# Side-chain substitutions in a minibinder against a bacterial copper-binding protein

The surface covered by the binder was a stretch of neighboring helices on a bacterial four-helix bundle copper-binding protein. It was rich in alanine and cysteine, with larger nonpolar and polar side chains around them. The binder was a helical miniprotein of 87 residues.

Target sequence: MADCIRTDHDCADSCHVAINFVARGSSHAKEAVRFCQTLCKACADECDKHEAQHCKACAEACRACEEACKQFLG

Starting binder sequence: MFSRYIFQLLPLALKAYNEGEYEVFRRVIRIARRAVELDGESAEVLVERYREYAEEVRRILEREGYEEGLKDLERLEEIAEELEEAL

The predicted pose of the binder on its target:
Amino acid sequence: MADCIRTDHDCADSCHVAINFVARGSSHAKEAVRFCQTLCKACADECDKHEAQHCKACAEACRACEEACKQFLG
Amino acid sequence: MFSRYIFQLLPLALKAYNEGEYEVFRRVIRIARRAVELDGESAEVLVERYREYAEEVRRILEREGYEEGLKDLERLEEIAEELEEAL
């Protein structure tokens, strides 16, 4: 569970950065989105190891984010 | 954990961009940025602002006729409720 919590925080931080860069129109926005994609995948994979409802909800949110990032990067 | 679902406006905005709904993208990403600026606020403030921002997003999606976004927003609200119960 500690790994899941740490991964959740890392993913949230990366999403925070991606939002700021994308909203600013930064020339580094795609790099931020790629980082977010990577951490969302890792978070979803870790959360899937657990049966608790909040872990399932977290995994679903992270997989949706991973997919959106993937398509955005083309 | 509760604050994380506020940032889920990012995938909604990116999906809109990916599907050519650029006005939805522009408006939602600005709301997502406002939500990010709440980092460090109390749980009570975050809950109140989330509801406010979700309503703004809903109005944008309805105006633009972006039905996929409305489904996504509804699912995000369900996820938020599940995460609140874990607090």
């Amino acid at each position: 569970m500690a790994d899941c919590i740490r991964t959740d925080h890392d993913c949230a931080d990366s999403c925070h950065v991606a939002i700021n860069f994308v909203a600013r129109g930064s020339s580094h926005a795609k790099e931020a989105v790629r980082f977010c994609q990577t951490l969302c995948k890792a978070c979803a994979d870790e959360c899937d190891k657990h049966e608790a409802q909040h872990c399932k909800a977290c995994a679903e949110a992270c997989r949706a984010c991973e997919e959106a990032c993937k398509q955005f990067l083309g | 954990m509760f604050s994380r679902y506020i940032f889920q406006l990012l995938p909604l905005a990116l999906k809109a961009y990916n599907e050519g709904e650029y006005e939805v993208f522009r408006r939602v990403i600005r709301i997502a940025r406002r939500a990010v600026e709440l980092d460090g606020e109390s749980a009570e403030v975050l809950v109140e602002r989330y509801r406010e921002y979700a309503e703004e997003v809903r109005r944008i999606l309805e105006r633009e006729g972006y039905e996929e976004g409305l489904k996504d927003l509804e699912r995000l609200e369900e996820i938020a409720e599940e995460l609140e119960e874990a607090l």

Each variant carried one binder substitution and was compared with the parent, meaning the best design up to that point. All structures were computed, and every effect reported here reflects a model's assessment of the interface rather than a measurement.

## 1. K15S

K15S was predicted to bind far worse than the starting design. K15, in the binder's first helix, had only grazed target A68, yet the serine variant could not be placed reliably on the target. So slight a contact did not explain the result, and lysine was retained.

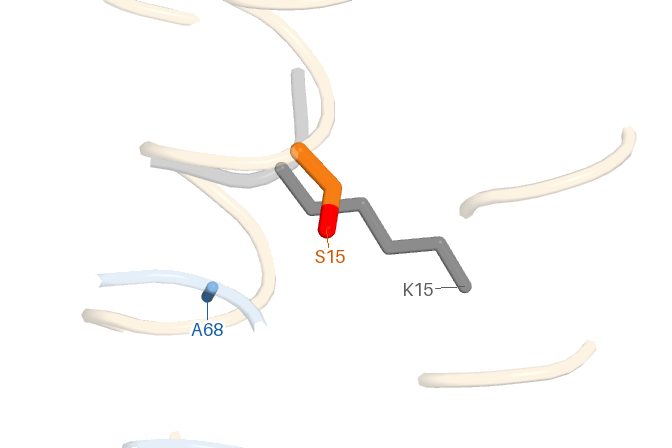
K15S near target A68, with the old side chain in gray, the new one in orange and target residues in blue. The close-ups each come from a single predicted structure, whose polar contacts are dashed; a bond that most other predictions lack is treated as absent in the text.

## 2. R75H

Predicted binding was essentially unchanged by R75H. In the binder's fourth helix, R75 had rested against target E60 and formed a salt bridge with it. Histidine made a hydrogen bond to E60 instead, while binder R33 lost its hydrogen bond to target N20. The salt bridge appeared dispensable, but with no gain the parent was kept.

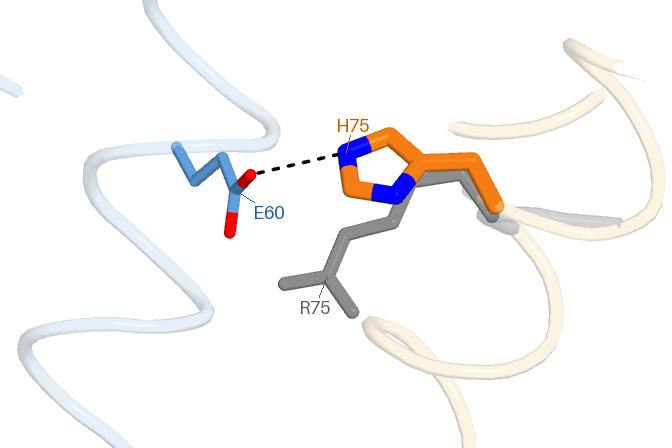
R75H beside target E60.

## 3. L14I

The L14I variant was predicted to bind much worse. L14, in the first helix, had packed against target A68, C69 and F72, and no dependable complex emerged with isoleucine. The two side chains are equally large and similarly nonpolar, but isoleucine branches next to the backbone, which suggested that this patch was sensitive to shape. Leucine stayed.

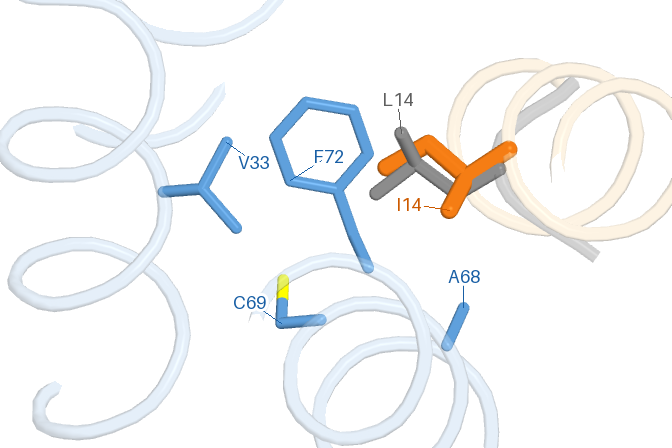
L14I with target V33, A68, C69 and F72.

## 4. F25Y

F25Y made no appreciable difference to predicted binding. Phenylalanine and tyrosine at this position in the second helix both lay against target V22. The ring contact was thus preserved, and the added hydroxyl seemed to be tolerated without finding a useful partner. The substitution was not adopted.

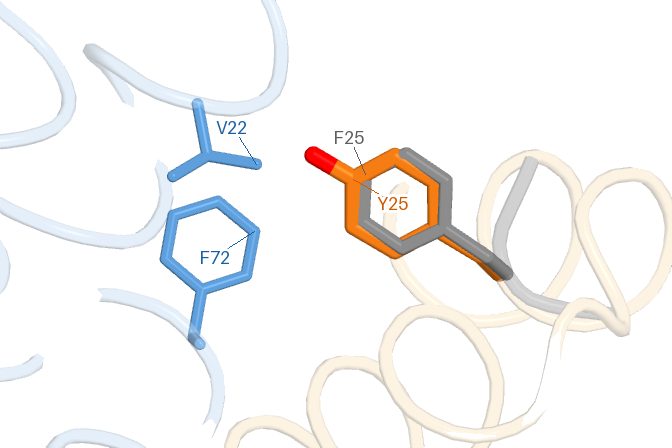
F25Y with target V22 and F72.

## 5. F7K

With F7K, the binder was predicted to bind better. F7, in the first helix, had made only marginal contact with target A12 and C15. Lysine formed a salt bridge with target D8 and packed against C11, A61 and C62. Its flexible hydrocarbon stem probably suited these small residues while delivering a positive charge to the aspartate.

Binder R4 also gained contact with target A57. In the fourth helix, I79 drew away from target A57 and E60, and L83 from target H54. This variant became the parent.

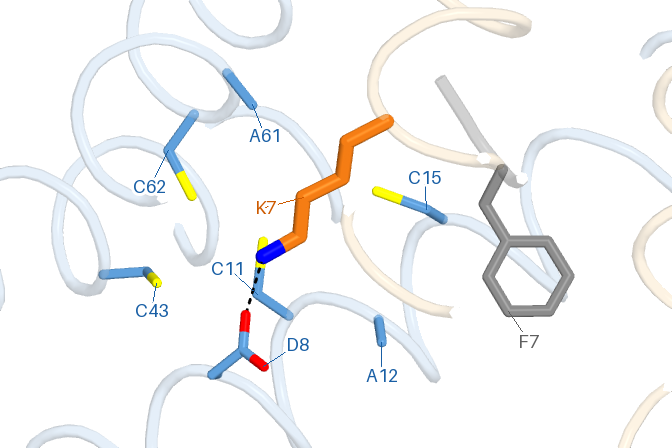
F7K with target D8, C11, A12, C15, A61 and C62, the old binder being laid onto the new pose.

## 6. I29Y

I29Y was predicted to bind worse than the new parent. From the second helix, I29 had covered target I19, V22 and A23. Tyrosine kept I19 and A23 and hydrogen-bonded to N20, but gave up V22. Although the first helix gained contacts, binder A32 and V36 both lost target I19. The larger ring may have disturbed nonpolar packing worth more than the new hydrogen bond, and it was not retained.

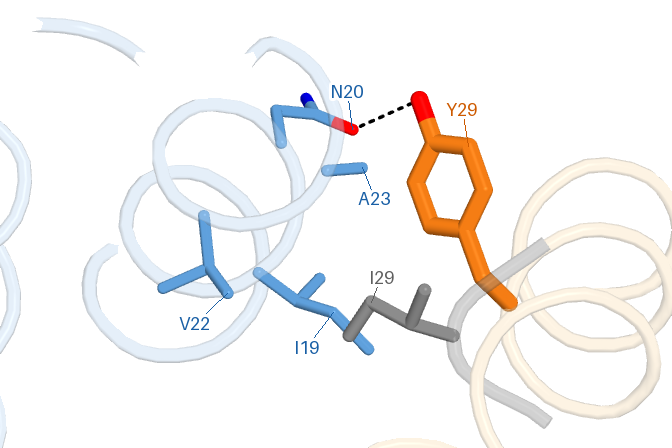
I29Y with target I19, N20, V22 and A23.

## 7. L10Y

Replacing L10 with tyrosine also weakened predicted binding. Leucine in the first helix had sat against target C15 and I19. Tyrosine kept both and added packing and a hydrogen bond with H16, but the binder shifted on the target. Some new contacts formed, while binder K7 lost target A61 and binder I29 lost V22 and A23. The ring apparently needed more room than the original arrangement allowed, so leucine remained.

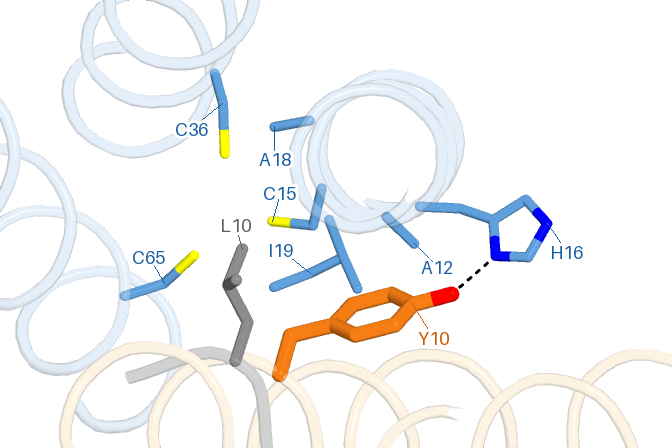
L10Y among target residues including C15, H16 and I19.

## 8. L14D

L14D was predicted to bind far worse and was discarded. The leucine's contacts with target A68, C69 and F72 gave way to a complex whose arrangement was uncertain. Aspartate is shorter and charged, and burying it against nonpolar residues would be costly. Together with L14I, this suggested that the site needed both the shape and the hydrophobicity of leucine.

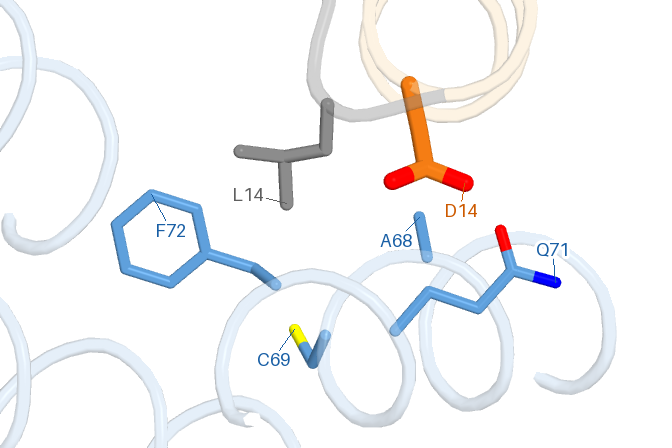
L14D with target A68, C69, Q71 and F72.

## 9. Y17V

A large drop in predicted binding followed Y17V. Y17, in the first helix, had packed against target F72, whereas the valine variant had no well-defined position on the target. Valine was probably too short to replace the contact between aromatic side chains, and it also favors helices only weakly. The parent kept its tyrosine.

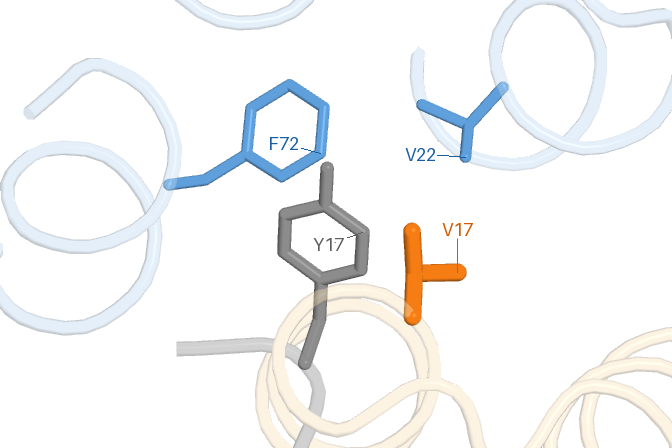
Y17V with target V22 and F72.

## 10. I29V

The I29V variant was predicted to bind worse. Valine, one carbon smaller than isoleucine, still touched target I19 and A23 but no longer reached V22. Binder A32 and V36 again lost target I19, and binder N18 lost Q71, despite gains elsewhere in the first helix. Since a larger and a smaller side chain had caused similar losses, isoleucine appeared well matched to this patch and was kept.

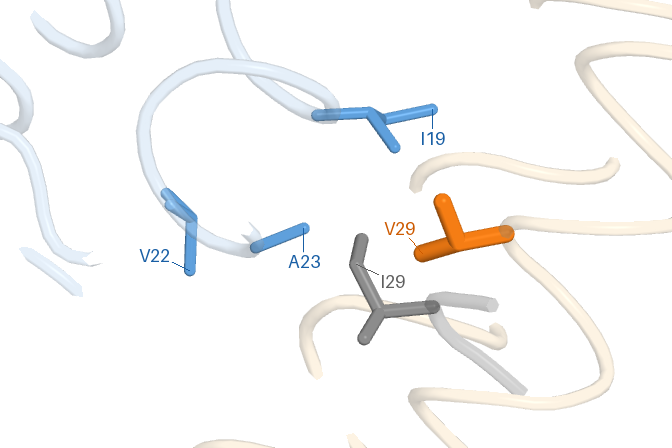
I29V with target I19, V22 and A23.

## 11. R4F

R4F lowered predicted binding. Near the start of the first helix, R4 had packed against target A57. Phenylalanine only brushed A57 and A61, and binder K7 lost its contact with A61. The rigid ring may have followed this surface less closely than the long, flexible arginine, which stayed in the parent.

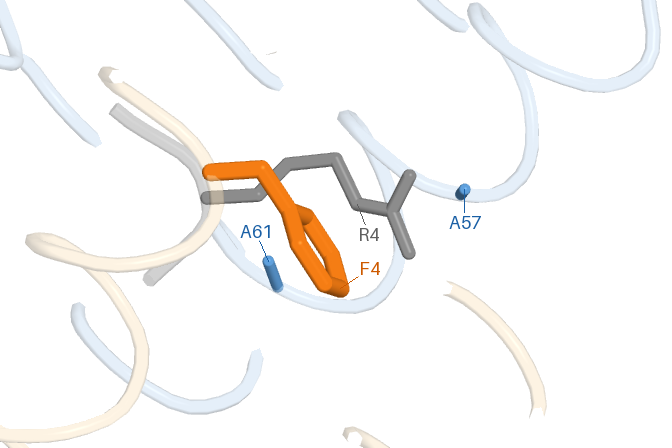
R4F with target A57 and A61.

## 12. P11T

P11T was predicted to bind far better. P11, in the middle of the first helix, had rested on target C65, and threonine packed against A64. Binder K7 meanwhile exchanged its contact with target A61 for one with C15.

These modest changes did not readily account for so large an effect. Proline cannot donate a backbone hydrogen bond and tends to bend a helix, so threonine may have allowed a better helical fit while remaining compact. The substitution joined F7K in the parent.

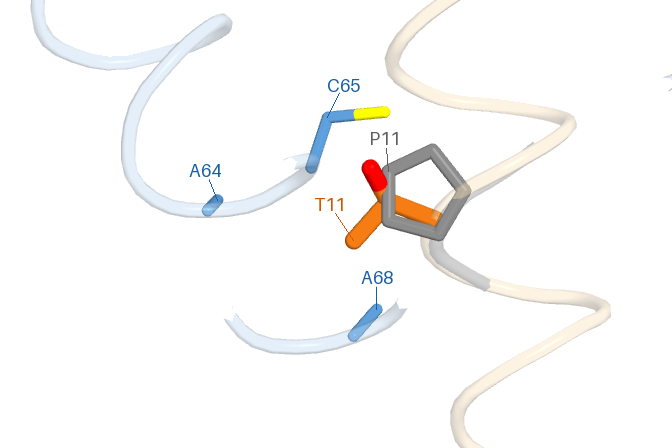
P11T with target A64, C65 and A68.

## 13. S3I

The model predicted worse binding for S3I. At the beginning of the first helix, S3 had hydrogen-bonded to target D8. Isoleucine replaced that bond with packing against D8, H9 and A12, and binder I6 gained contact with target H16. Placing a nonpolar group against the aspartate probably cost more than the added packing returned. Serine was retained.

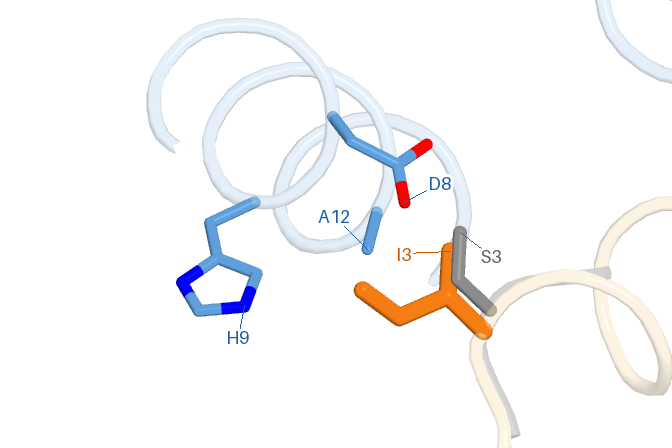
S3I with target D8, H9 and A12.

## 14. V36F

V36F was predicted to bind worse than the parent and was not carried forward. V36, in the second helix, had contacted target H16 and I19, but phenylalanine kept only H16. Binder R4 gained contact with target C58, and binder R33 gained a hydrogen bond to target N20. These gains did not compensate, perhaps because the ring was too bulky for the space that valine had filled.

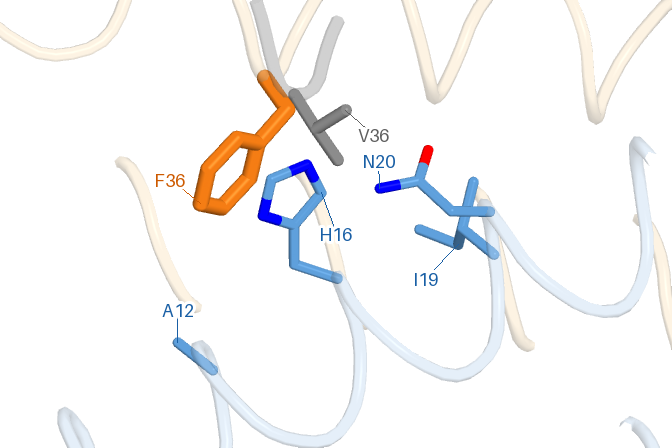
V36F with target A12, H16, I19 and N20.

## 15. R75Y

The R75Y variant was predicted to bind about as well as the parent. The salt bridge from R75 to target E60 disappeared, and tyrosine scarcely reached the glutamate. As with histidine, the loss had little consequence, suggesting that this fourth-helix position contributed little to the interface. The parent was unchanged.

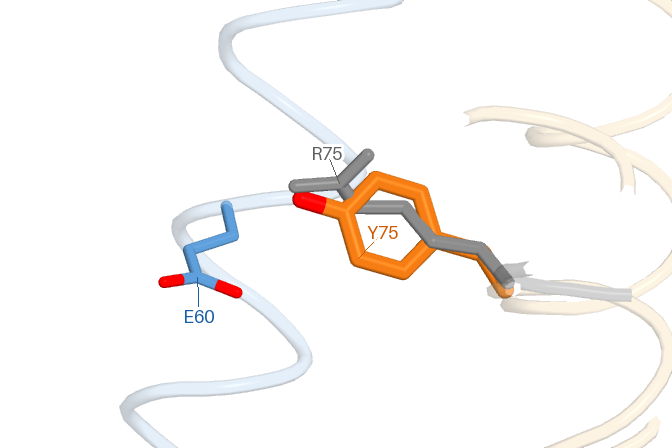
R75Y beside target E60.

## 16. I6P

Predicted binding improved with I6P. I6, early in the first helix, had only skirted target A12, C15, H16 and I19, whereas proline packed against H16. Binder K7 gained target A61 and C65 while losing C11, and binder R33 lost target A23.

Proline is generally easier to accommodate near the start of a helix than in its middle, and here its compact ring may have helped the neighboring lysine settle against the target. I6P was added to the parent.

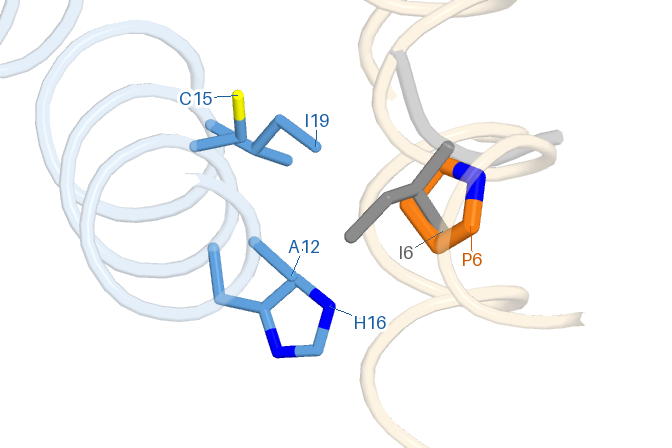
I6P with target A12, C15, H16 and I19.

## 17. T11L

T11L was predicted to bind worse. In this parent, T11 lay against both A64 and C65 of the target, and leucine kept only A64. Binder R33 regained target A23, but binder R4 lost A57 and K7 lost A61 and C62. The longer side chain may have held the first helix away from the surface. Threonine, which seemed to avoid both the bulk of leucine and the backbone constraint of proline, was kept.

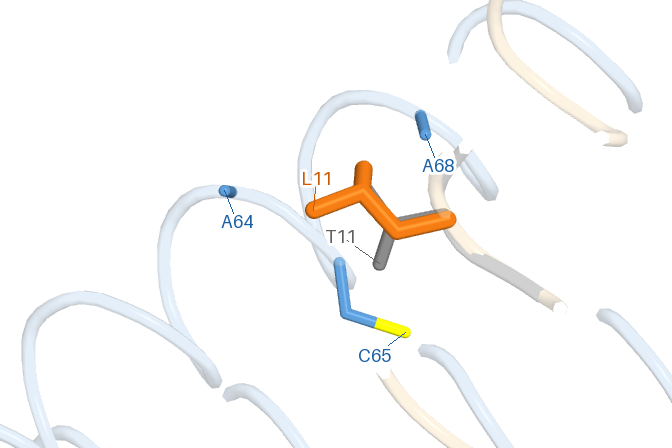
T11L with target A64, C65 and A68.

## 18. V36Y

With V36Y, the binder was predicted to bind worse. Tyrosine preserved valine's contacts with target H16 and I19, added C15 and hydrogen-bonded to the backbone of A12. Binder R33 gained target I19, but binder P6 lost H16. Both aromatic replacements had now fared worse than valine, consistent with crowding that an extra hydrogen bond could not offset. Valine remained.

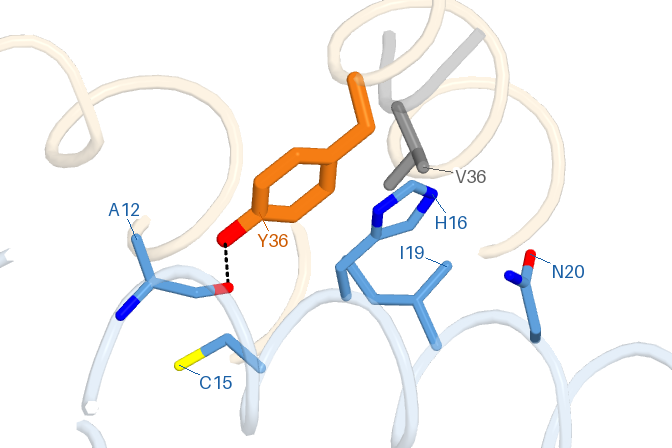
V36Y with target A12, C15, H16, I19 and N20.

## 19. K15H

K15H left predicted binding about the same and was not adopted. Histidine packed against target A68, which lysine had only grazed, but the closer contact brought no evident benefit. Lysine itself was therefore not essential. The contrast with serine, tested in an earlier parent, might reflect a need for a larger side chain, although the contacts did not establish this.

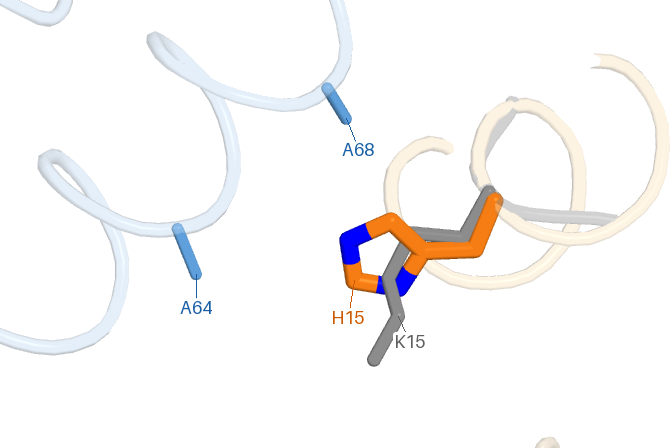
K15H with target A64 and A68.

## Final design

The best design combined I6P, F7K and P11T, all in the first helix. It was predicted to bind far better than the starting design, and its interface was modelled with confidence.

Final binder sequence: MFSRYPKQLLTLALKAYNEGEYEVFRRVIRIARRAVELDGESAEVLVERYREYAEEVRRILEREGYEEGLKDLERLEEIAEELEEAL

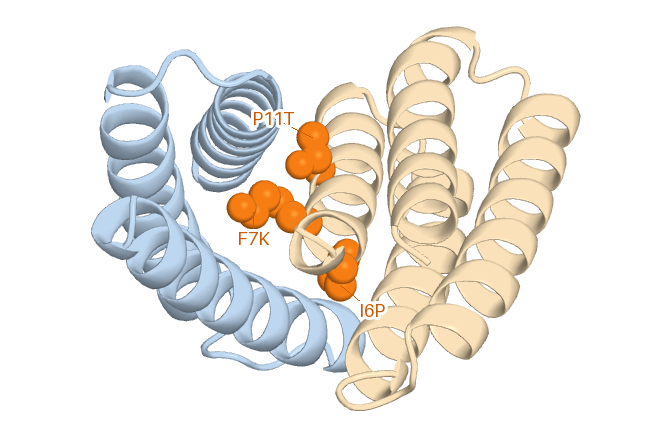
The final complex, with the target in pale blue, the binder in pale orange and the side chains that differ from the start as orange spheres.

## What the predictions favored

The binder's first two helices carried the final interface. The predictions were especially sensitive around target F72, favoring leucine at binder position 14 and tyrosine at 17. Beside them, binder N18 hydrogen-bonded to the backbone of target A68 and F72, although it was never varied. Around target I19, medium or small aliphatic side chains were preferred: leucine at binder position 10, isoleucine at 29 and valine at 36.

Toward the binder's N-terminus, the predictions favored polar residues near target D8, with serine at position 3 and a salt-bridging lysine at 7. They also favored flexible arginine at 4, compact proline at 6 and threonine at 11, facing target A64 and C65. Binder positions 25 and 75 tolerated the replacements tried, and position 15 accepted histidine but not serine.

The changes to avoid were aromatic rings at binder positions 4, 10, 29 and 36, shortening at 17 or 29, altered branching or negative charge at 14, isoleucine at 3, and proline or leucine at 11. Overall, the predictions favored side chains that fitted closely against the target's small residues over bulkier ones, even when those added a hydrogen bond.